A proline sat at the middle of the site, in a loop that joined two helices on the surface of a putative phosphatase from Corynebacterium. Its stiff, greasy ring had a second proline two places along, and nonpolar residues came just before it. The binder was a minibinder of 79 residues, built from helices. All structures here were modelled, and every statement about binding is a computed prediction, not a laboratory measurement.

Target sequence: MPLLLLDVDGTLIDSAPGIHQCLRRTLDHFAVPQPNDDWFRAALGPGIDKTLASVGLGADAVEYYREQYRAGGMAQSTVFPGIRELLDHWRAADYTLCTATNKARAAAEGILELHQLNQHFTIIGAADGNRTTKDAIIGNVLEQIGDVDDIVLVGDRSHDTIGAKAHGIDTVLVSWGYGNPTEWADATHVAHSVEELKGIIRDRWA
Starting binder sequence: MTLREQFEEIKAKFIGGEPFENADQETTVKLQGAARIAFNAGNPDADELLKRDKEAFKRRFIEFAEENFDEIEALVRAQ

Modelled complex:
């Protein structure tokens, strides 16, 4: 059974507008001066708790952010072009699909349901309680899924590659997401389009 | 740019809303983070003050960071 582990933000869904709006509101609410655009770009992917900790904010700010995200920020997102068709194709090829996202579980389930992508996934791997690193999230999915023939993780940032490497899993990083070229060095492949990603996976499991 | 100079830009942003012109954002974020953690640890009423009067919170935060700058600088350099 071939297994695809899929990141969400920056891979399947362009969620940056909603995330950035909620971050700006949170920083303003907690009296933190707004960092520059580079900080906001770097904030996409690692998880909100780590992002807010970098400016000295803790659990109350995380909860405030999540309230803002539920109230409207989640809806400020779109599925990347070609992703819906790709997920249909992979399901028709009998690949098992699971997510591995640093989003909190409620947000991951919500955004996938909002965009009608949730039915594709056997397991929605997300951040829960003290399981907040990509490594730990992947491990939890693997415990649930059981025996598989091969695994590939598809993501957009270096934390995806780092998390996958901890489990000996090859990665494809997509260039349409939020990572920069310096992050791609340790990925097994880099895909510059949905068609290229589709071909990489087909060639591996043909 | 020194950590003191970067702190002066943070103060200007809080007080006057002026743009960060020459700030190293990575270092500025570390400085902001270290200062905020130290402030919250030393000021248990900080959350209540922030909710009640954000401008008073900002003034106390800046005052604390100025008074304790050497300790905050040491924390940033230890990262």
């Amino acid at each position: 059974m071939p297994l695809l582990l899929l990141d969400v933000d920056g891979t399947l869904i362009d969620s940056a507008p909603g995330i950035h709006q909620c971050l700006r509101r949170t920083l303003d609410h907690f009296a933190v001066p707004q960092p520059n655009d580079d900080w906001f770009r770097a904030a996409l992917g690692p998880g909100i708790d780590k992002t807010l900790a970098s400016v000295g904010l803790g659990a109350d700010a995380v909860e405030y952010y999540r309230e803002q995200y539920r109230a409207g920020g989640m809806a400020q997102s779109t599925v990347f072009p070609g992703i819906r068709e790709l997920l249909d194709h992979w399901r028709a090829a009998d690949y098992t699909l699971c997510t591995a996202t640093n989003k909190a579980r409620a947000a991951a389930e919500g955004i996938l349901e909002l965009h009608q992508l949730n039915q594709h996934f056997t397991i929605i791997g997300a951040a829960d309680g003290n399981r907040t690193t990509k490594d730990a999230i992947i491990g939890n999915v693997l415990e649930q899924i059981g025996d598989v023939d091969d695994i590939v993780l598809v993501g957009d940032r270096s934390h995806d590659t780092i998390g996958a490497k901890a489990h000996g899993i090859d990665t494809v990083l997509v260039s349409w997401g939020y990572g920069n070229p310096t992050e791609w060095a340790d990925a097994t492949h880099v895909a510059h389009s949905v068609e290229e990603l589709k071909g990489i996976i087909r060639d591996r499991w043909a | 740019m020194t950590l003191r100079e970067q702190f002066e830009e943070i103060k200007a942003k809080f007080i006057g809303g002026e743009p960060f012109e020459n700030a190293d954002q990575e270092t500025t974020v570390k400085l902001q983070g270290a200062a905020r953690i130290a402030f919250n640890a030393g000021n248990p009423d900080a959350d209540e003050l922030l909710k009640r009067d954000k401008e008073a919170f900002k003034r106390r935060f800046i005052e604390f960071a100025e008074e304790n700058f050497d300790e905050i600088e040491a924390l940033v350099r230890a990262q």

The central proline was the target's P33, in the loop A31 to N36. In the starting model, the binder's K13 and F14 lay against it from helix 1. From helix 2, Q25 held N36 at the loop's far end, while R36 reached the backbone of F30 and rested on G56. L50 on helix 3 covered F30, and K54 on helix 4 paired with D28 beside F57, which lay on A31. This design was the first lead.

Following D47S, the binder was predicted to bind the target more strongly. D47, on the binder's helix 3, had placed an acid near the target's own acid, D60. S47 was neutral and had only marginal contact with D60. The likely reason was the removal of repulsion between two negative charges. D47S was carried forward.

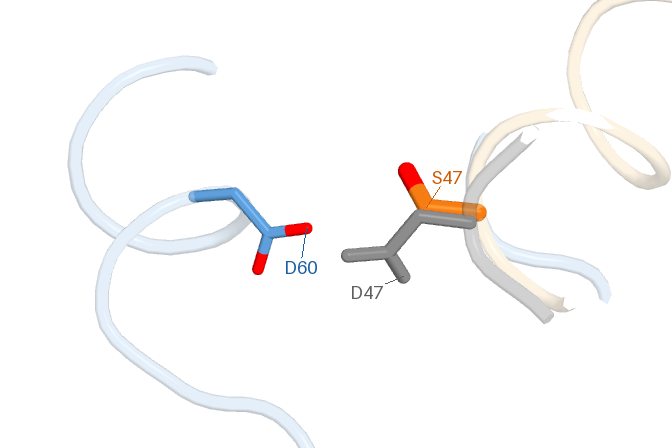
Close-up of D47S near the target's D60, with the old side chain in gray, the new one in orange and the target in blue. Dashes in these pictures mark polar contacts in a single prediction; the description keeps to bonds found in a majority of the models.

So, the G16S mutant versus the current lead: they were predicted to bind about the same. G16 lay on helix 1 and had no lasting contact with the target, and S16 had none either. A small hydroxyl group added away from the interface probably had little to act on. The lead stayed as it was.

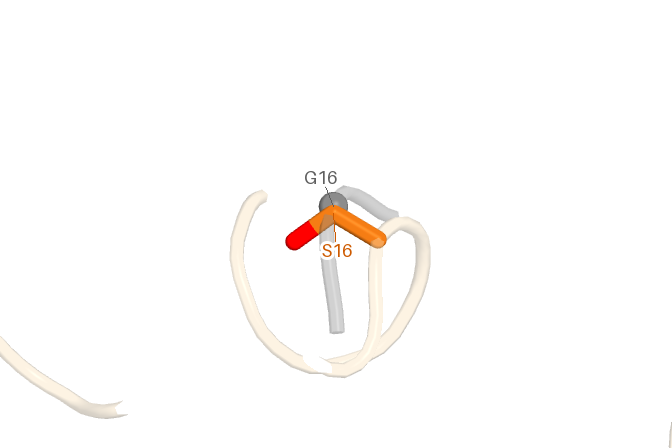
Close-up of G16S, where no target residue is close enough to be drawn.

Summary for N40T/L50Q: a large predicted setback. N40, late on helix 2, had only grazed the target's G56, whereas L50 on helix 3 had covered F30. The mutant gave no reliable pose, so its new contacts could not be read. Polar Q50 was probably a poor partner for the ring of F30, but the two mutations came together and the loss could not be divided between them. Neither was kept.

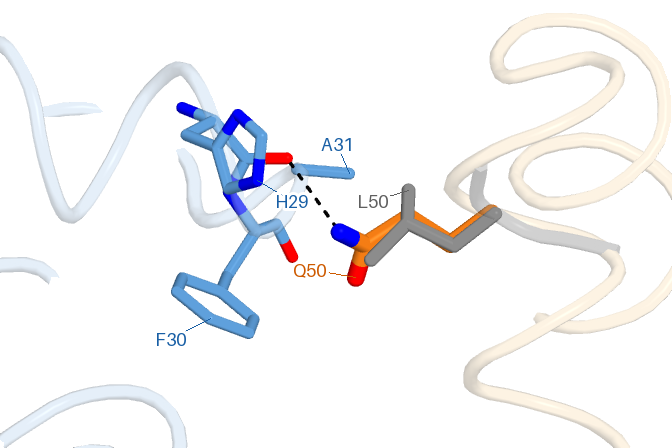
Close-up of L50Q, from the N40T/L50Q mutant, with the target's H29, F30 and A31.

Entry — R36W, binder against the target: a large predicted regression from the current lead. R36, on helix 2, had used its side chain to hydrogen-bond to the backbone of the target's F30, and it also rested on G56. With W36 the model did not settle on a trustworthy complex. Tryptophan is broad and uncharged, and it probably could not replace arginine's polar grip on the backbone. R36 was retained.

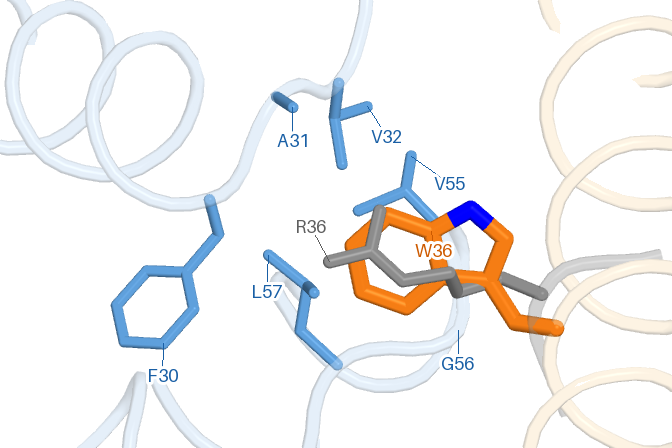
Close-up of R36W, with the variant laid onto the earlier design's pose, near the target's F30, A31, V32, V55, G56 and L57.

Following Q25K, the binder was predicted to bind the target more weakly. Q25, on helix 2, had touched the target's P35 and N36 and hydrogen-bonded to N36. K25 kept only the contact with N36. Elsewhere, the binder's K13 gained a hydrogen bond to the backbone of Q34, which evidently did not make up the difference. The loss probably came from replacing a neutral amide with a charged group that did not renew the hydrogen bond. The mutation was dropped.

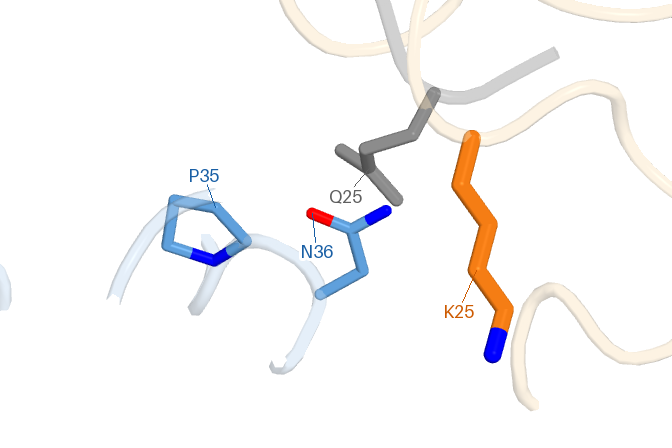
Close-up of Q25K beside the target's P35 and N36.

So, the K13M mutant versus the current lead: the two were predicted to bind about equally well. K13, on helix 1, had lain against the target's P33, and M13 made no lasting contact. Since the contact vanished without a clear cost, it probably contributed little, and lysine's charge did not seem to be needed there. The lead still carried K13.

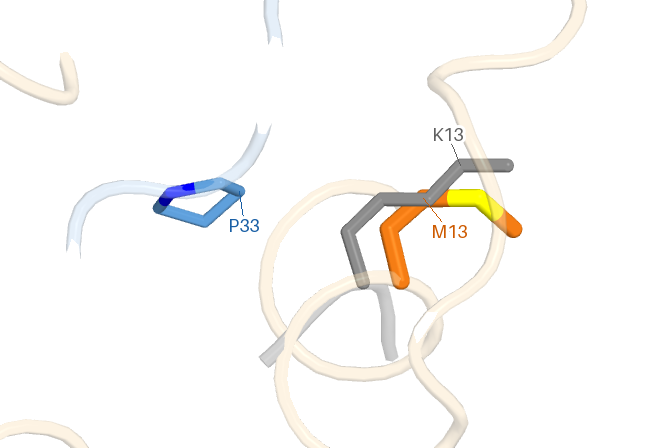
Close-up of K13M near the target's P33.

Summary for K54S: a predicted setback. K54, on helix 4, had hydrogen-bonded to the backbone of the target's D28 and lain along A31. S54 was left without a steady partner, and the binder's Q25 also lost its contact with P35. Serine is short and uncharged, so it probably could not span the gap or answer the acid at D28. K54 stayed.

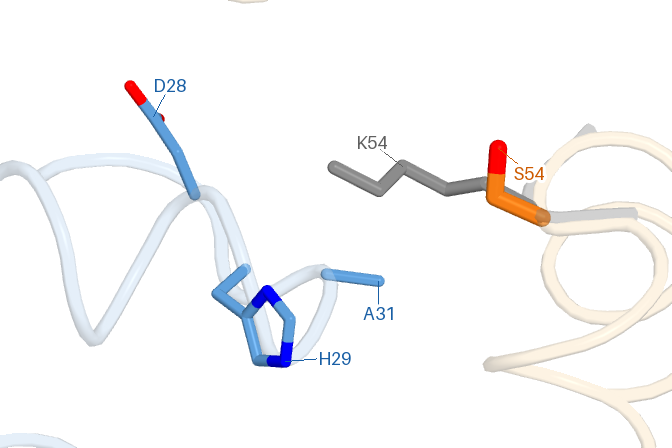
Close-up of K54S with the target's D28, H29 and A31.

Entry — F57I, binder against the target: a large predicted regression from the current lead. F57, on helix 4, had set its ring on the target's A31. For I57 no dependable complex emerged, so there were no new contacts to compare. Isoleucine is also greasy but has no aromatic ring, and that missing ring was the likeliest source of the loss. The lead was unchanged.

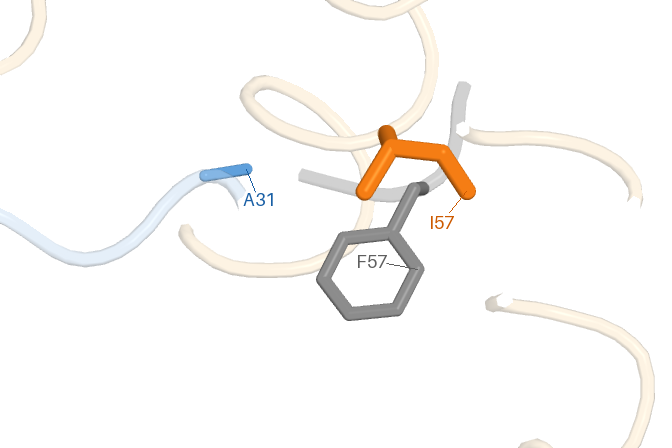
Close-up of F57I over the target's A31.

Following L50Y, the binder was predicted to bind the target far more weakly. This mutation returned to L50, the helix 3 residue that covered the target's F30, and tested it alone. Again the model could not place the binder with confidence. Tyrosine is bulkier than leucine and carries a hydroxyl, which may have sat badly in a nonpolar contact. The earlier mutant with Q50 had also put a polar group here, though alongside N40T. L50 was kept.

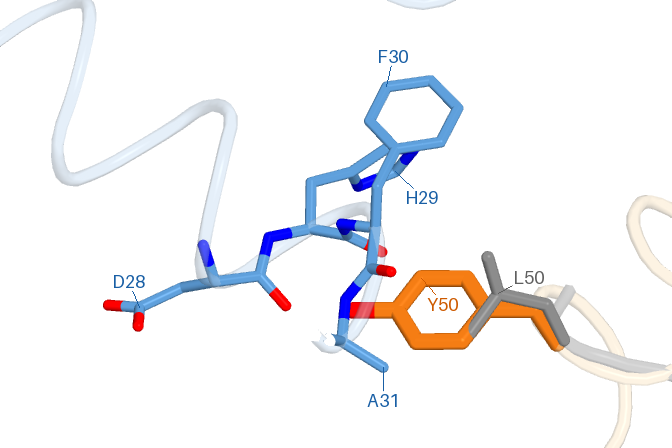
Close-up of L50Y, with the variant laid onto the earlier design's pose, near the target's D28, H29, F30 and A31.

So, the F57M mutant versus the current lead: the mutant was predicted to bind much more weakly. F57 was the same helix 4 residue that lay on the target's A31. M57 left the complex without a pose worth reading. Methionine is nonpolar and flexible but not aromatic, so this result agreed with the one for F57I: a greasy side chain alone probably did not suffice. F57 remained.

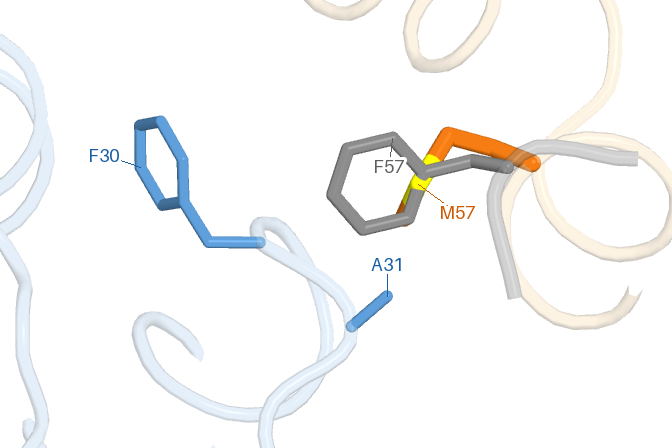
Close-up of F57M near the target's F30 and A31.

Summary for P19I/S47Q: a predicted setback. P19, in the loop after helix 1, had touched the target's Q34, and I19 did not. On helix 3, S47 had only skimmed D60, while Q47 formed a hydrogen bond to it. The binder's Q25 lost its contact with P35. The new bond at D60 evidently did not offset the harm, but the paired mutations left its source open. Both were discarded.

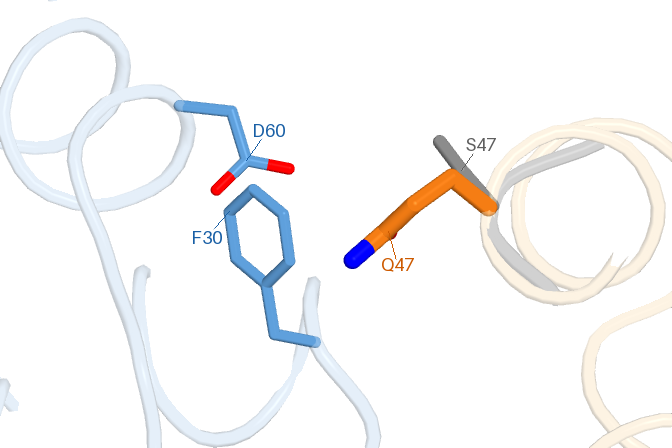
Close-up of S47Q, from the P19I/S47Q mutant, with the target's F30 and D60.

Entry — F14L, binder against the target: a predicted improvement on the current lead. F14, on helix 1, had covered the target's A31 and P33, whereas L14 was modelled against P33 alone. The contacts therefore did not explain the gain. Leucine at least kept the position nonpolar, and its smaller size may have suited the loop better. F14L joined D47S in the lead.

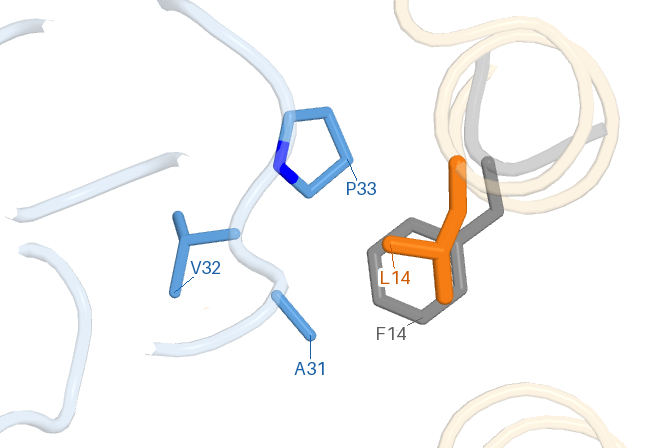
Close-up of F14L with the target's A31, V32 and P33.

Following F7L/Q32F, the binder was predicted to bind the target more strongly. F7, on helix 1, had no lasting target contact, and neither did L7. Q32, on helix 2, had touched only the target's V32; F32 covered V32, P33 and V55. The binder's R36 also gained a hydrogen bond to the backbone of A31, while V29 lost its contact with S54. A large nonpolar ring among nonpolar residues was a plausible reason, but F7L was never tested apart from it. Both mutations were carried forward.

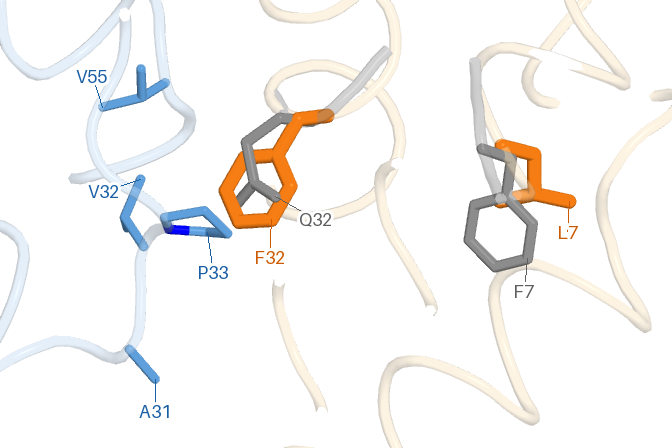
Close-up of Q32F and F7L with the target's A31, V32, P33 and V55.

So, the I15M/E26P mutant versus the current lead: they were predicted to bind about the same. I15 on helix 1 and E26 on helix 2 both lacked steady contact with the target, and so did M15 and P26. With no interface contact at stake, a small effect was unsurprising. Neither mutation was adopted.

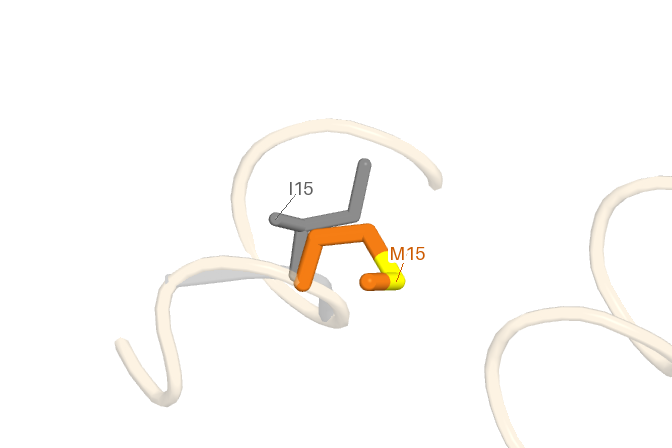
Close-up of I15M, from the I15M/E26P mutant, where no target residue is close enough to be drawn.

Summary for Q25D: a large predicted setback. Q25, on helix 2, had touched the target's P35 and N36 and hydrogen-bonded to the backbone of N36. D25 kept none of this. Aspartate is shorter and negatively charged. Together with the loss for Q25K, the result suggested that a charge of either sign was a poor substitute for the neutral amide. Q25 stayed.

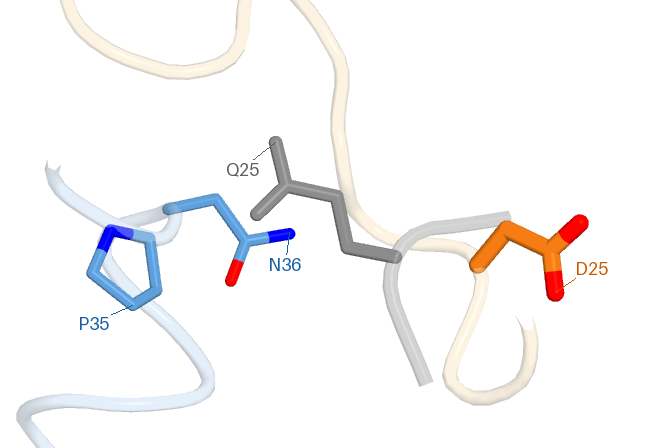
Close-up of Q25D near the target's P35 and N36.

Entry — I15M, binder against the target: no clear predicted change from the current lead. Tested alone, M15 on helix 1 had no steady contact with the target, just like I15 before it. One nonpolar side chain had replaced another away from the interface, which probably explained the flat result. The lead kept I15.

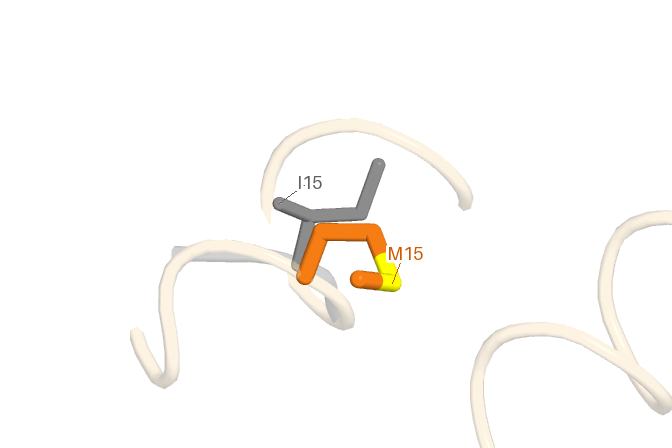
Close-up of I15M as a single mutation, where no target residue is close enough to be drawn.

Following F20V, the binder was predicted to bind the target more weakly. F20, in the loop after helix 1, had laid its ring on the target's P33, and its backbone had hydrogen-bonded with the backbone of Q34. V20 kept neither contact, and neighbouring P19 lost its touch on Q34. Valine is smaller and has no ring, so it probably covered the proline less well. F20 was kept.

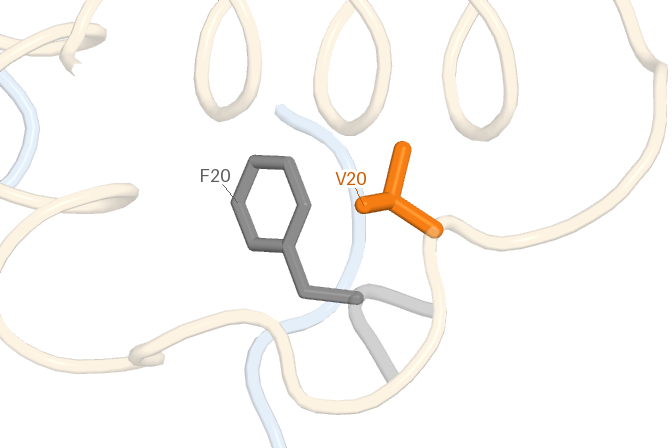
Close-up of F20V, with the old binder laid onto the new pose and no target residue close enough to be drawn.

So, the L14K mutant versus the current lead: the mutant was predicted to bind more weakly. L14, on helix 1, had by then covered the target's A31 and P33. K14 held neither, and the binder's K13 and P19 lost their contacts with P33 and Q34. A charged side chain was probably a poor match for this nonpolar patch. L14 stayed.

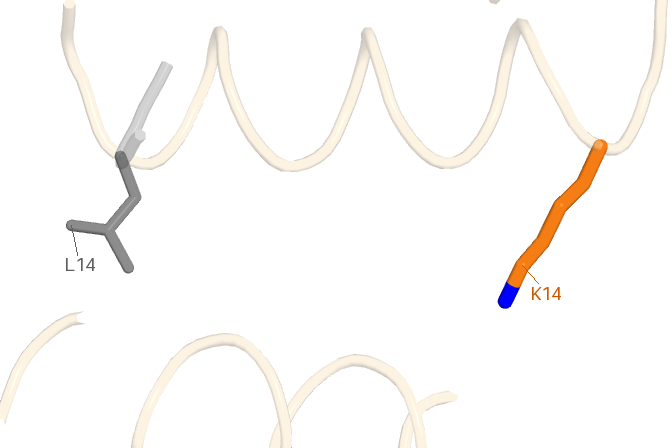
Close-up of L14K, with the old binder laid onto the new pose and no target residue close enough to be drawn.

The best design overall was therefore the lead carrying D47S, F14L, F7L and Q32F. It was predicted to bind far more strongly than the starting binder.

Final binder sequence: MTLREQLEEIKAKLIGGEPFENADQETTVKLFGAARIAFNAGNPDASELLKRDKEAFKRRFIEFAEENFDEIEALVRAQ

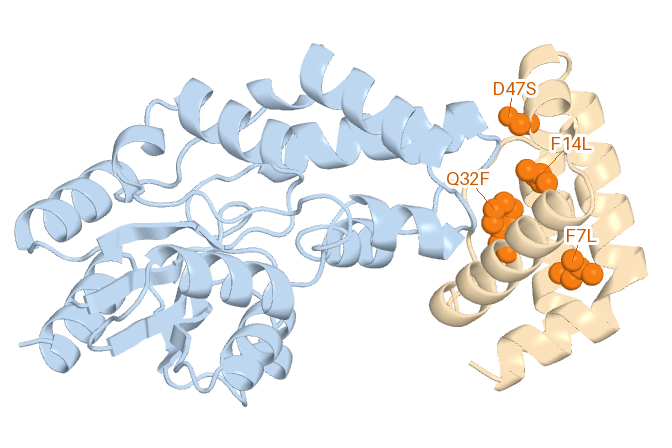
The whole final complex, with the target in pale blue, the binder in pale orange and the changed side chains as orange spheres.

For this target, the predictions favored a nonpolar surface against the loop from A31 to P35, framed by a few specific polar contacts. Position 14 favored leucine over phenylalanine and did poorly with lysine. Position 32 appeared to suit phenylalanine, which reached V32, P33 and V55, though F7L came with it. F20 over P33 and F57 over A31 were best left aromatic, and L50 was best left as leucine against F30.

The polar positions were just as particular. Position 25 favored glutamine's neutral amide at N36 over either charge. R36 was worth keeping for its hold on the backbone of F30 and A31, and K54 for its reach to D28. Near D60, an acid was best avoided: neutral serine was favored, while a glutamine that bonded to D60 brought no visible benefit in its paired test. Positions 13, 15 and 16 tolerated the changes tried, so they offered little to gain.